The target was small ribosomal subunit protein bS16, from the Terrabacteria group.

Target sequence: MIKLRLRRMGAKKQPHYRIVAAEARSPRDGRFIEVVGYYNPKTNPATVKVNAERAKYWLDHGAQPTETVRTLLVRTGVLPGRVNGAPAPAEESPAETSTTEESATEE

Starting minibinder: SNYFLDELNFSISKGMPDLGKVLNAYQAGKSLDEGAEEIVEEKRENYRKYYPKMSESEIEEKVEDFREDFEPLVEGVKEIIEEERKRQ

Here is the predicted structure of the unmutated complex.
């Protein structure tokens, strides 16, 4: 299973992070397949950059973003926001329930 | 209140509200680690609230995935704050 997750890439005094596609069982040495984005909390404002094409490719092929990465993907417009602050489920499907209810409230 | 911390909180919260909540806790007198654990607990409770059919073991797996990403971010914030303290 492929995940989209953060990896710290900077030196100790340079906290910056890459958003990477990686195997879910990736070794502790931090091996990853592809960099799809960047986060730097030290800049003002904090820097968030996502290669939308590459991020969408992995998402379309079943990659699961961590909650932290999902927040960044929503921030940058790659994913829609969450309903009522709920954590993201493993698989999302739009609820296509159209309920037409005529309330008797007229003028 | 410390203007540096206020600016950092505002900047970080725009892109990553959970990390901003850690700074809120820190500015209220908690350690950054304590603030981070509060956010982790919030995630656990949200999984229970919104996904009542999810098993506890599955919830813990998702919480640990969150922690693995979140802890290095909190460490980065510690370094940013430490660097500012040295400049003062």

All structures and effects on binding described here were predicted by computer, not measured.

## Mutant 1: I80D

Ile80, on the binder's fourth helix, packed against the target's Pro15, Pro41 and Lys42. With aspartate in its place, the mutant scored far below the baseline, the starting design. No reliable complex was predicted. A short, charged side chain was probably a poor partner for two nonpolar proline rings, even with a lysine nearby.

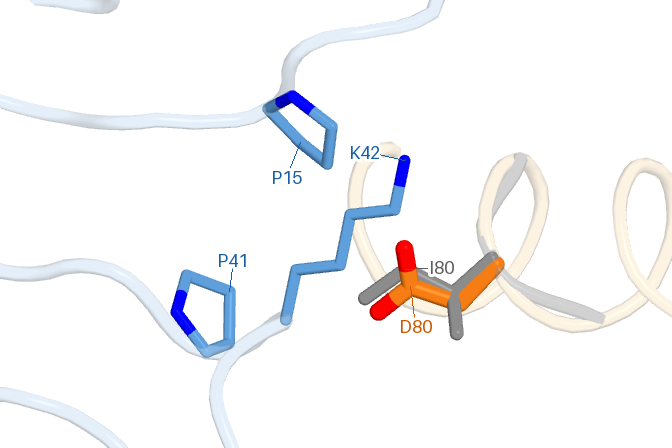
I80D, laid onto the earlier pose beside Pro15, Pro41 and Lys42, with the old side chain gray, the new one orange and target residues blue. In every panel, a dashed line is a polar contact in that particular model; the description keeps to bonds found in a majority of the models.

## Mutant 2: S11P, D65Y, E75D, E83D

In the binder's first helix, Ser11 hydrogen-bonded to the backbone of target Ala46. In the fourth, Asp65 and Glu83 formed salt bridges with target Lys3 and Lys42, while Glu75 grazed target Arg8. The combination scored far below the baseline and had no dependable pose. Proline could have distorted the helix, and tyrosine removed a paired charge, but no single substitution could be blamed.

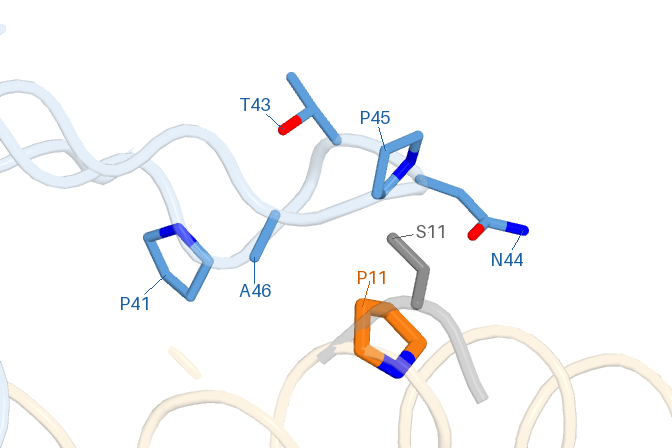
S11P near target Pro41, Thr43, Asn44, Pro45 and Ala46.

## Mutant 3: G76W

Binder Gly76, in the fourth helix, lay just within reach of target Arg8, Pro15 and Tyr17. Tryptophan here scored far below the baseline. The model could not place this mutant with confidence, which suggested that the helix sat too close to the target to admit a large ring.

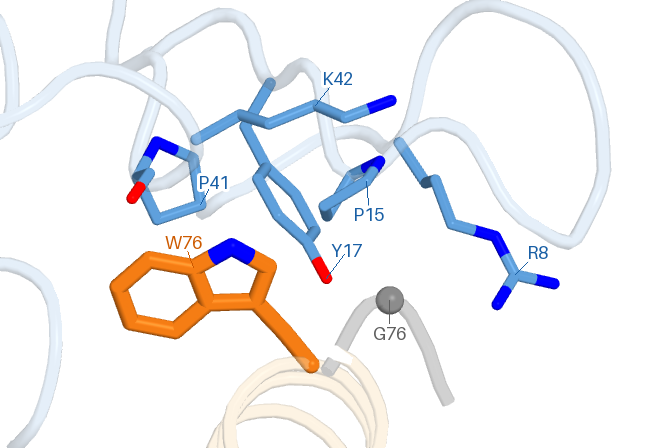
G76W among target Arg8, Pro15, Tyr17, Pro41 and Lys42.

## Mutant 4: M16R

From the loop after the binder's first helix, Met16 packed against target Tyr39, Thr68 and Leu72. The arginine mutant scored far below the baseline, with no trustworthy binding mode. Burying a charge against this largely nonpolar patch was probably costly.

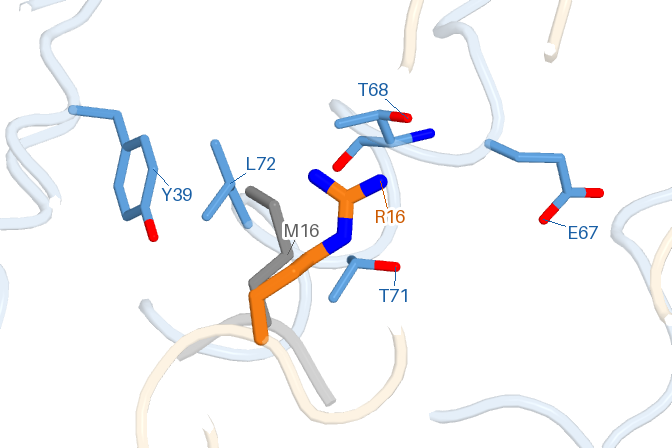
M16R, overlaid on the earlier pose, with target Tyr39, Glu67, Thr68, Thr71 and Leu72.

## Mutant 5: E83K

Binder Glu83, late in the fourth helix, formed a salt bridge with target Lys42. Reversing its charge gave a mutant that scored below the baseline. Lys83 now sat near another positive charge, and binder Ile80 lost its packing on target Pro41. Trading attraction for repulsion likely loosened this end of the helix.

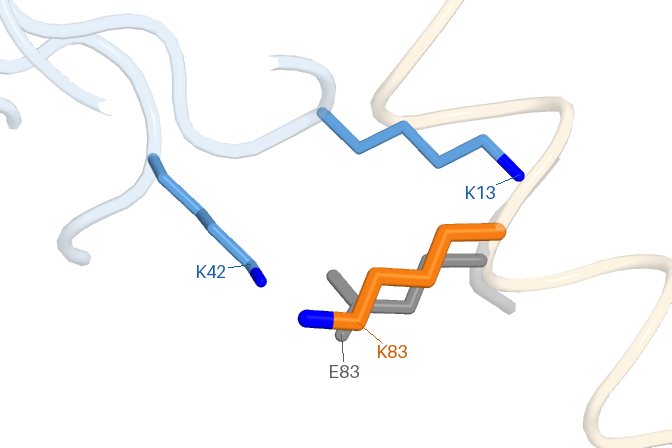
E83K with target Lys13 and Lys42.

## Mutant 6: K62N

Lys62, in the binder's fourth helix, only brushed target Ala90. Asparagine scored about level with the baseline and was not kept. It packed on target Pro89 and Ala90 and hydrogen-bonded to the Ala90 backbone. Binder Tyr47 gained contacts with target Ala88 but lost its hydrogen bond to target Glu67, which binder Asp18 now approached with a like charge. Gains and losses may have cancelled.

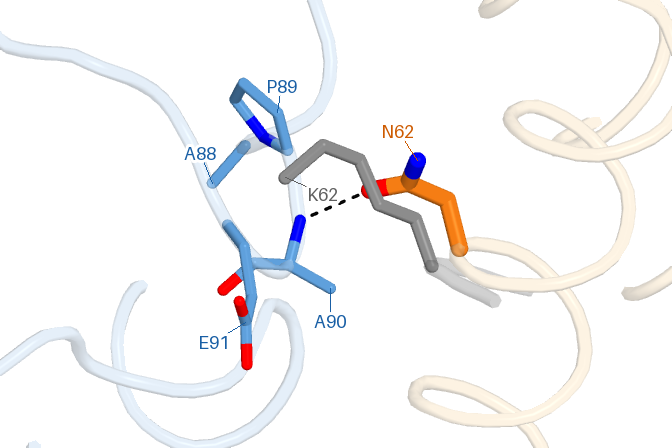
K62N alongside target Ala88, Pro89, Ala90 and Glu91.

## Mutant 7: N46W

Asn46, on the binder's third helix, rested against target Pro87. The tryptophan mutant scored above the baseline and replaced it. Trp46 kept the proline contact, added packing on target Arg82 and hydrogen-bonded to the backbone of target Gly85. Binder Met16 also picked up target Thr71, and binder Tyr50 reached Gly85. The broad indole probably covered more of this target loop than asparagine could.

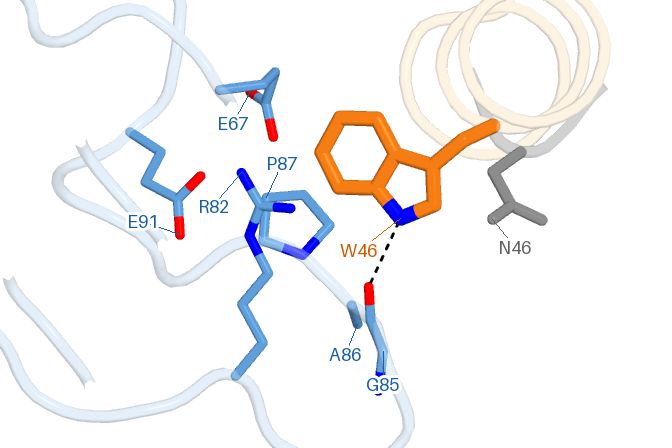
N46W with target Glu67, Arg82, Gly85, Ala86, Pro87 and Glu91.

## Mutant 8: P72L

Binder Pro72, within the fourth helix, made a backbone hydrogen bond to target Tyr17. Leucine scored roughly even with the baseline, which stayed unchanged. Leu72 preserved that bond and packed on target Leu6 and Arg28. However, binder Glu68 and Asp69 lost their salt bridges to target Arg5, with Glu68 turning to Arg28. The extra packing may have been offset by this reshuffling.

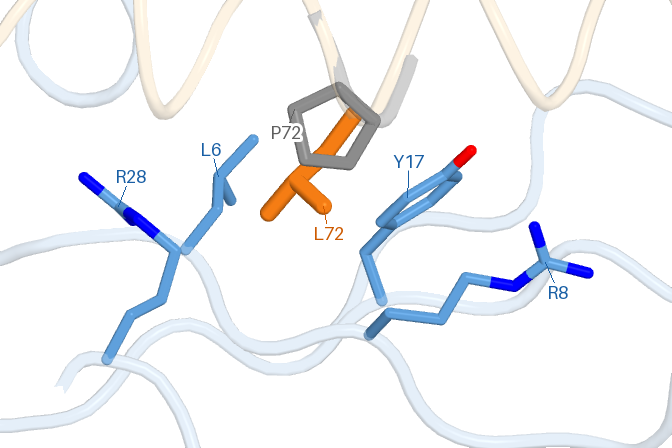
P72L near target Leu6, Arg8, Tyr17 and Arg28.

## Mutant 9: M16N

The binder's Met16 now lay against target Tyr39, Thr68, Thr71 and Leu72. Asparagine scored far below the baseline, and its placement on the target was uncertain. Since a neutral amide fared as poorly as arginine, the patch seemed to need nonpolar bulk, and not merely the absence of charge.

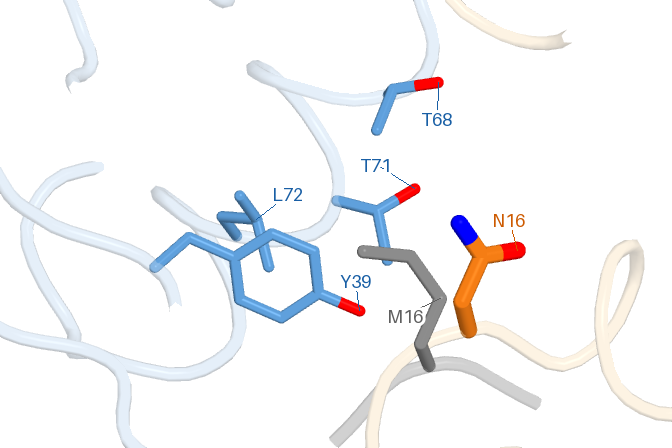
M16N facing target Tyr39, Thr68, Thr71 and Leu72.

## Mutant 10: E7Q

Glu7, in the binder's first helix, made only a glancing contact with target Asn44. The glutamine mutant scored about the same as the baseline and was set aside. The contact remained marginal, so charge at this edge position appeared to matter little.

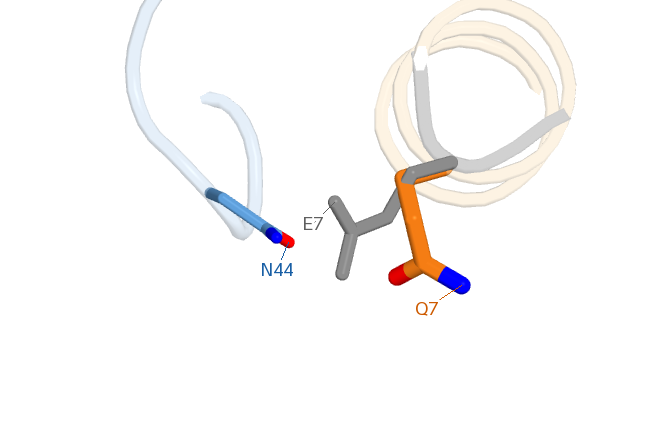
E7Q beside target Asn44.

## Mutant 11: K14H, E68R, E71R, I80T

Binder Lys14 hydrogen-bonded through its backbone to target Arg75, and binder Glu68 paired with target Arg5. Glu71 had no consistent partner, while Ile80 covered the target's Pro15, Pro41 and Lys42. Together the substitutions scored far below the baseline, without a convincing complex. Two new arginines near a basic surface and a smaller, more polar residue at 80 were plausible causes that could not be separated.

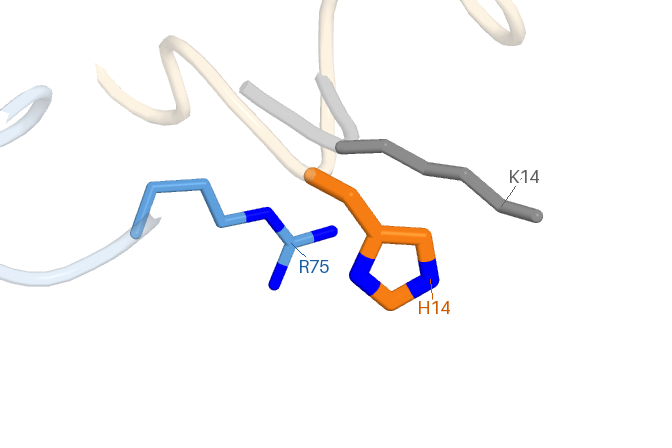
K14H, superimposed on the earlier pose, with target Arg75.

## Mutant 12: K14V, G15R, W46N, I80E

At the end of the binder's first helix, Lys14 made its backbone bond to target Arg75, and Gly15 skimmed target Thr71, Leu72 and Arg75. Binder Trp46 lay on the target's Arg82–Pro87 loop, and Ile80 on target Pro15, Pro41 and Lys42. This mutant scored far below the baseline, and no credible pose emerged. It undid the tryptophan gain, put an acid at 80 as in mutant 1, and may have crowded position 15. Each one's share was unknown.

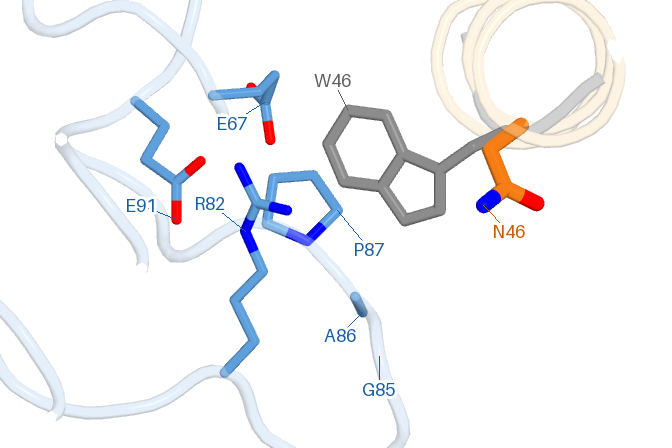
W46N, placed on the earlier pose, with target Glu67, Arg82, Gly85, Ala86, Pro87 and Glu91.

## Mutant 13: G15T, M16N, W46E, F70L

Binder Gly15 and Met16 faced the target patch around Thr71 and Leu72, Trp46 packed on target Arg82 and Pro87, and Phe70 grazed target Thr68. The mutant scored far below the baseline. Thr15 hydrogen-bonded to target Tyr39 and packed around it, but Asn16 scarcely reached the patch, Glu46 sat near the like-charged target Glu67, and Leu70 made no lasting contact. Binder Asp69 also lost target Arg5. M16N had been very damaging alone and could have been enough here.

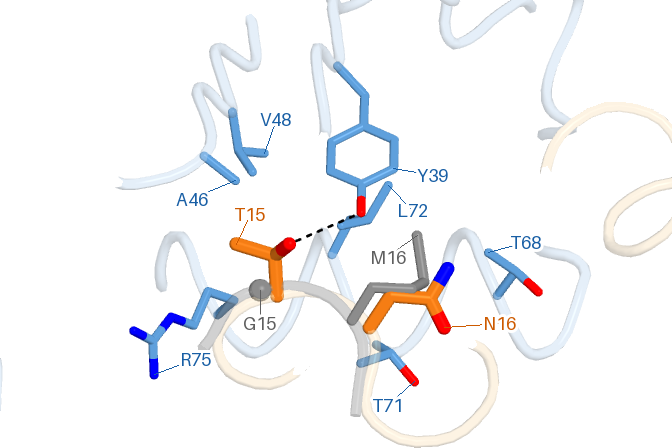
G15T and M16N with target Tyr39, Ala46, Val48, Thr68, Thr71, Leu72 and Arg75.

## Mutant 14: M16L

Binder Met16 still packed on target Tyr39, Thr68, Thr71 and Leu72. With leucine there, the mutant scored above the baseline and became the new one. Leu16 touched the same four residues, and binder Asp69 lost its packing on Thr68, so the contacts did not explain the gain. A less flexible hydrophobic side chain may have filled the patch at a lower cost in ordering.

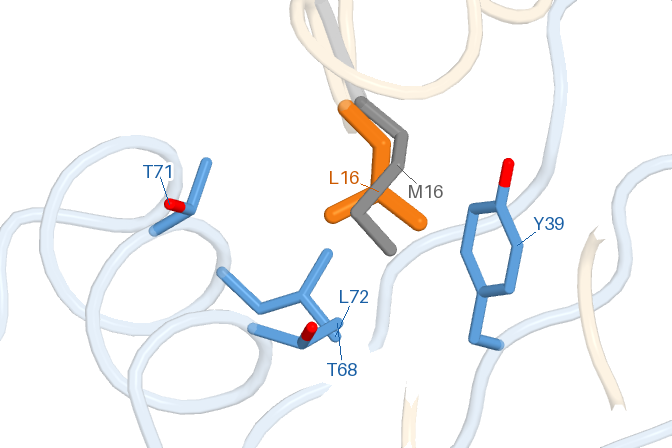
M16L against target Tyr39, Thr68, Thr71 and Leu72.

## Mutant 15: D6N, G15S, F70L, P72L

Binder Asp6, in the first helix, had no regular target contact. Gly15 lightly touched target Val48, Thr71, Leu72 and Arg75, Phe70 grazed target Thr68, and Pro72 made its backbone bond to target Tyr17. The set scored above the baseline, and all four substitutions were carried forward.

Ser15 packed on and hydrogen-bonded to target Tyr39, and Leu72 added packing on target Leu6. Asn6 and Leu70 made no steady contact. Elsewhere, binder Glu61 paired with target Lys3 and binder Lys43 and Tyr47 packed on target Glu67, while Trp46 lost its bond to target Gly85. P72L alone had been neutral in an earlier background, and the gain could not be assigned to one substitution.

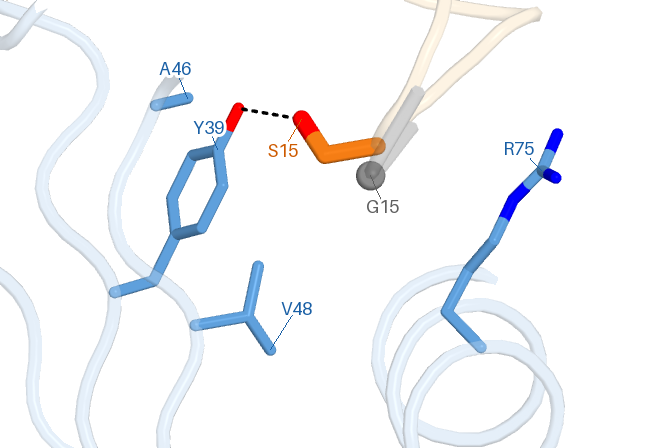
G15S with target Tyr39, Ala46, Val48 and Arg75.

## Mutant 16: E7R, Y50F, L73I, I80L

Binder Glu7 grazed target Asn44, and binder Tyr50, in the third helix, packed on target Ala86 and Pro87. On the binder's fourth helix, Leu73 met target Leu6, Tyr17 and Tyr39, and Ile80 met target Pro15, Pro41 and Lys42. This mutant scored below the baseline. Arg7 and Ile73 kept their predecessors' partners, but Phe50 lost Ala86 and Leu80 lost Pro41. Binder Gly76 lost a backbone bond to Tyr17, and binder Glu83 its salt bridge to Lys42. Small changes of shape may have added up to a poorer fit.

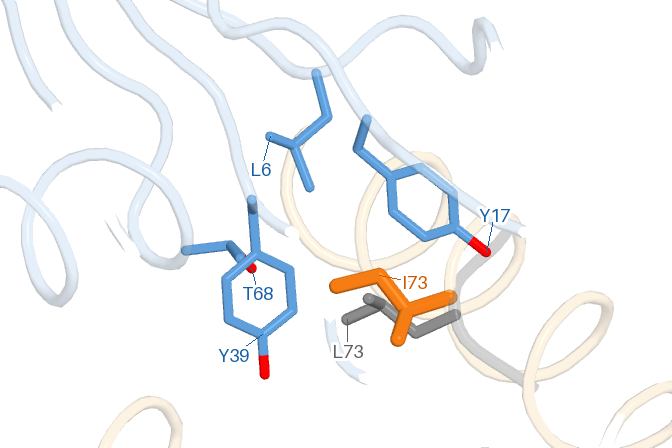
L73I with target Leu6, Tyr17, Tyr39 and Thr68.

## Mutant 17: S15N

The binder's Ser15 packed on and hydrogen-bonded to target Tyr39. Asparagine scored on a par with the baseline and was not adopted. Asn15 made only light contacts with Tyr39 and its surroundings, and binder Ser11 lost a bond to the backbone of target Thr43. The serine's hydrogen bond therefore seemed dispensable.

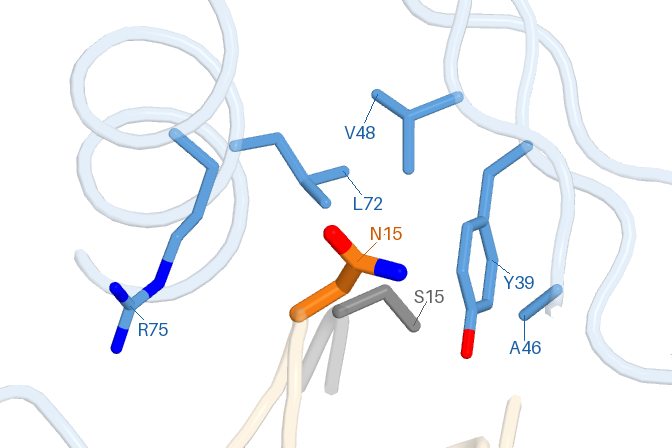
S15N near target Tyr39, Ala46, Val48, Leu72 and Arg75.

## Final design

The best design was mutant 15, carrying D6N, G15S, M16L, N46W, F70L and P72L. It scored far above the starting design, and its interface was predicted with confidence.

Final sequence: SNYFLNELNFSISKSLPDLGKVLNAYQAGKSLDEGAEEIVEEKREWYRKYYPKMSESEIEEKVEDFREDLELLVEGVKEIIEEERKRQ

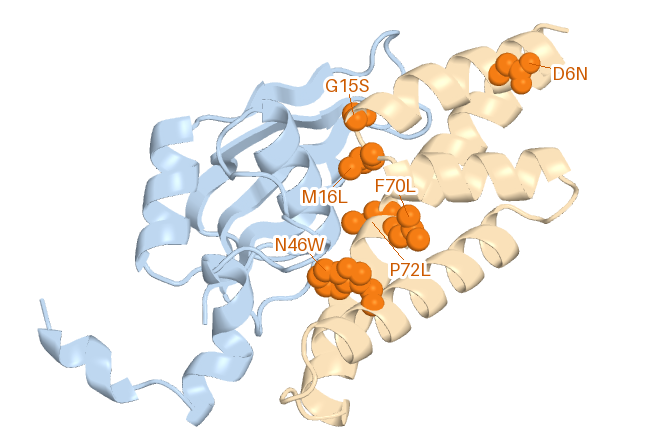
The final complex, with the target pale blue, the binder pale orange and side chains that differ from the start as orange spheres.

## What the target wants

The predictions favored nonpolar side chains at three anchors: leucine at binder position 16 against target Tyr39, Thr68, Thr71 and Leu72; isoleucine at 80 against target Pro15, Pro41 and Lys42; and tryptophan at 46 against target Arg82 and Pro87. Binder Leu72 and Leu73 covered target Leu6, and Tyr50 lay on target Pro87, though none was shown to help on its own. Glycine suited the tight approach at 76, while 15 accepted serine or asparagine.

Acidic residues along the binder's fourth helix matched the basic target surface: Glu61 and Asp65 with target Lys3, Glu68 and Asp69 with Arg28, Glu79 with Arg8, and Glu83 with Lys42. Only the last was tested alone. The predictions argued against polar or charged residues at 16, an acid at 80, bulk at 76 and a positive charge at 83, while single substitutions at peripheral positions 7 and 62 made little difference.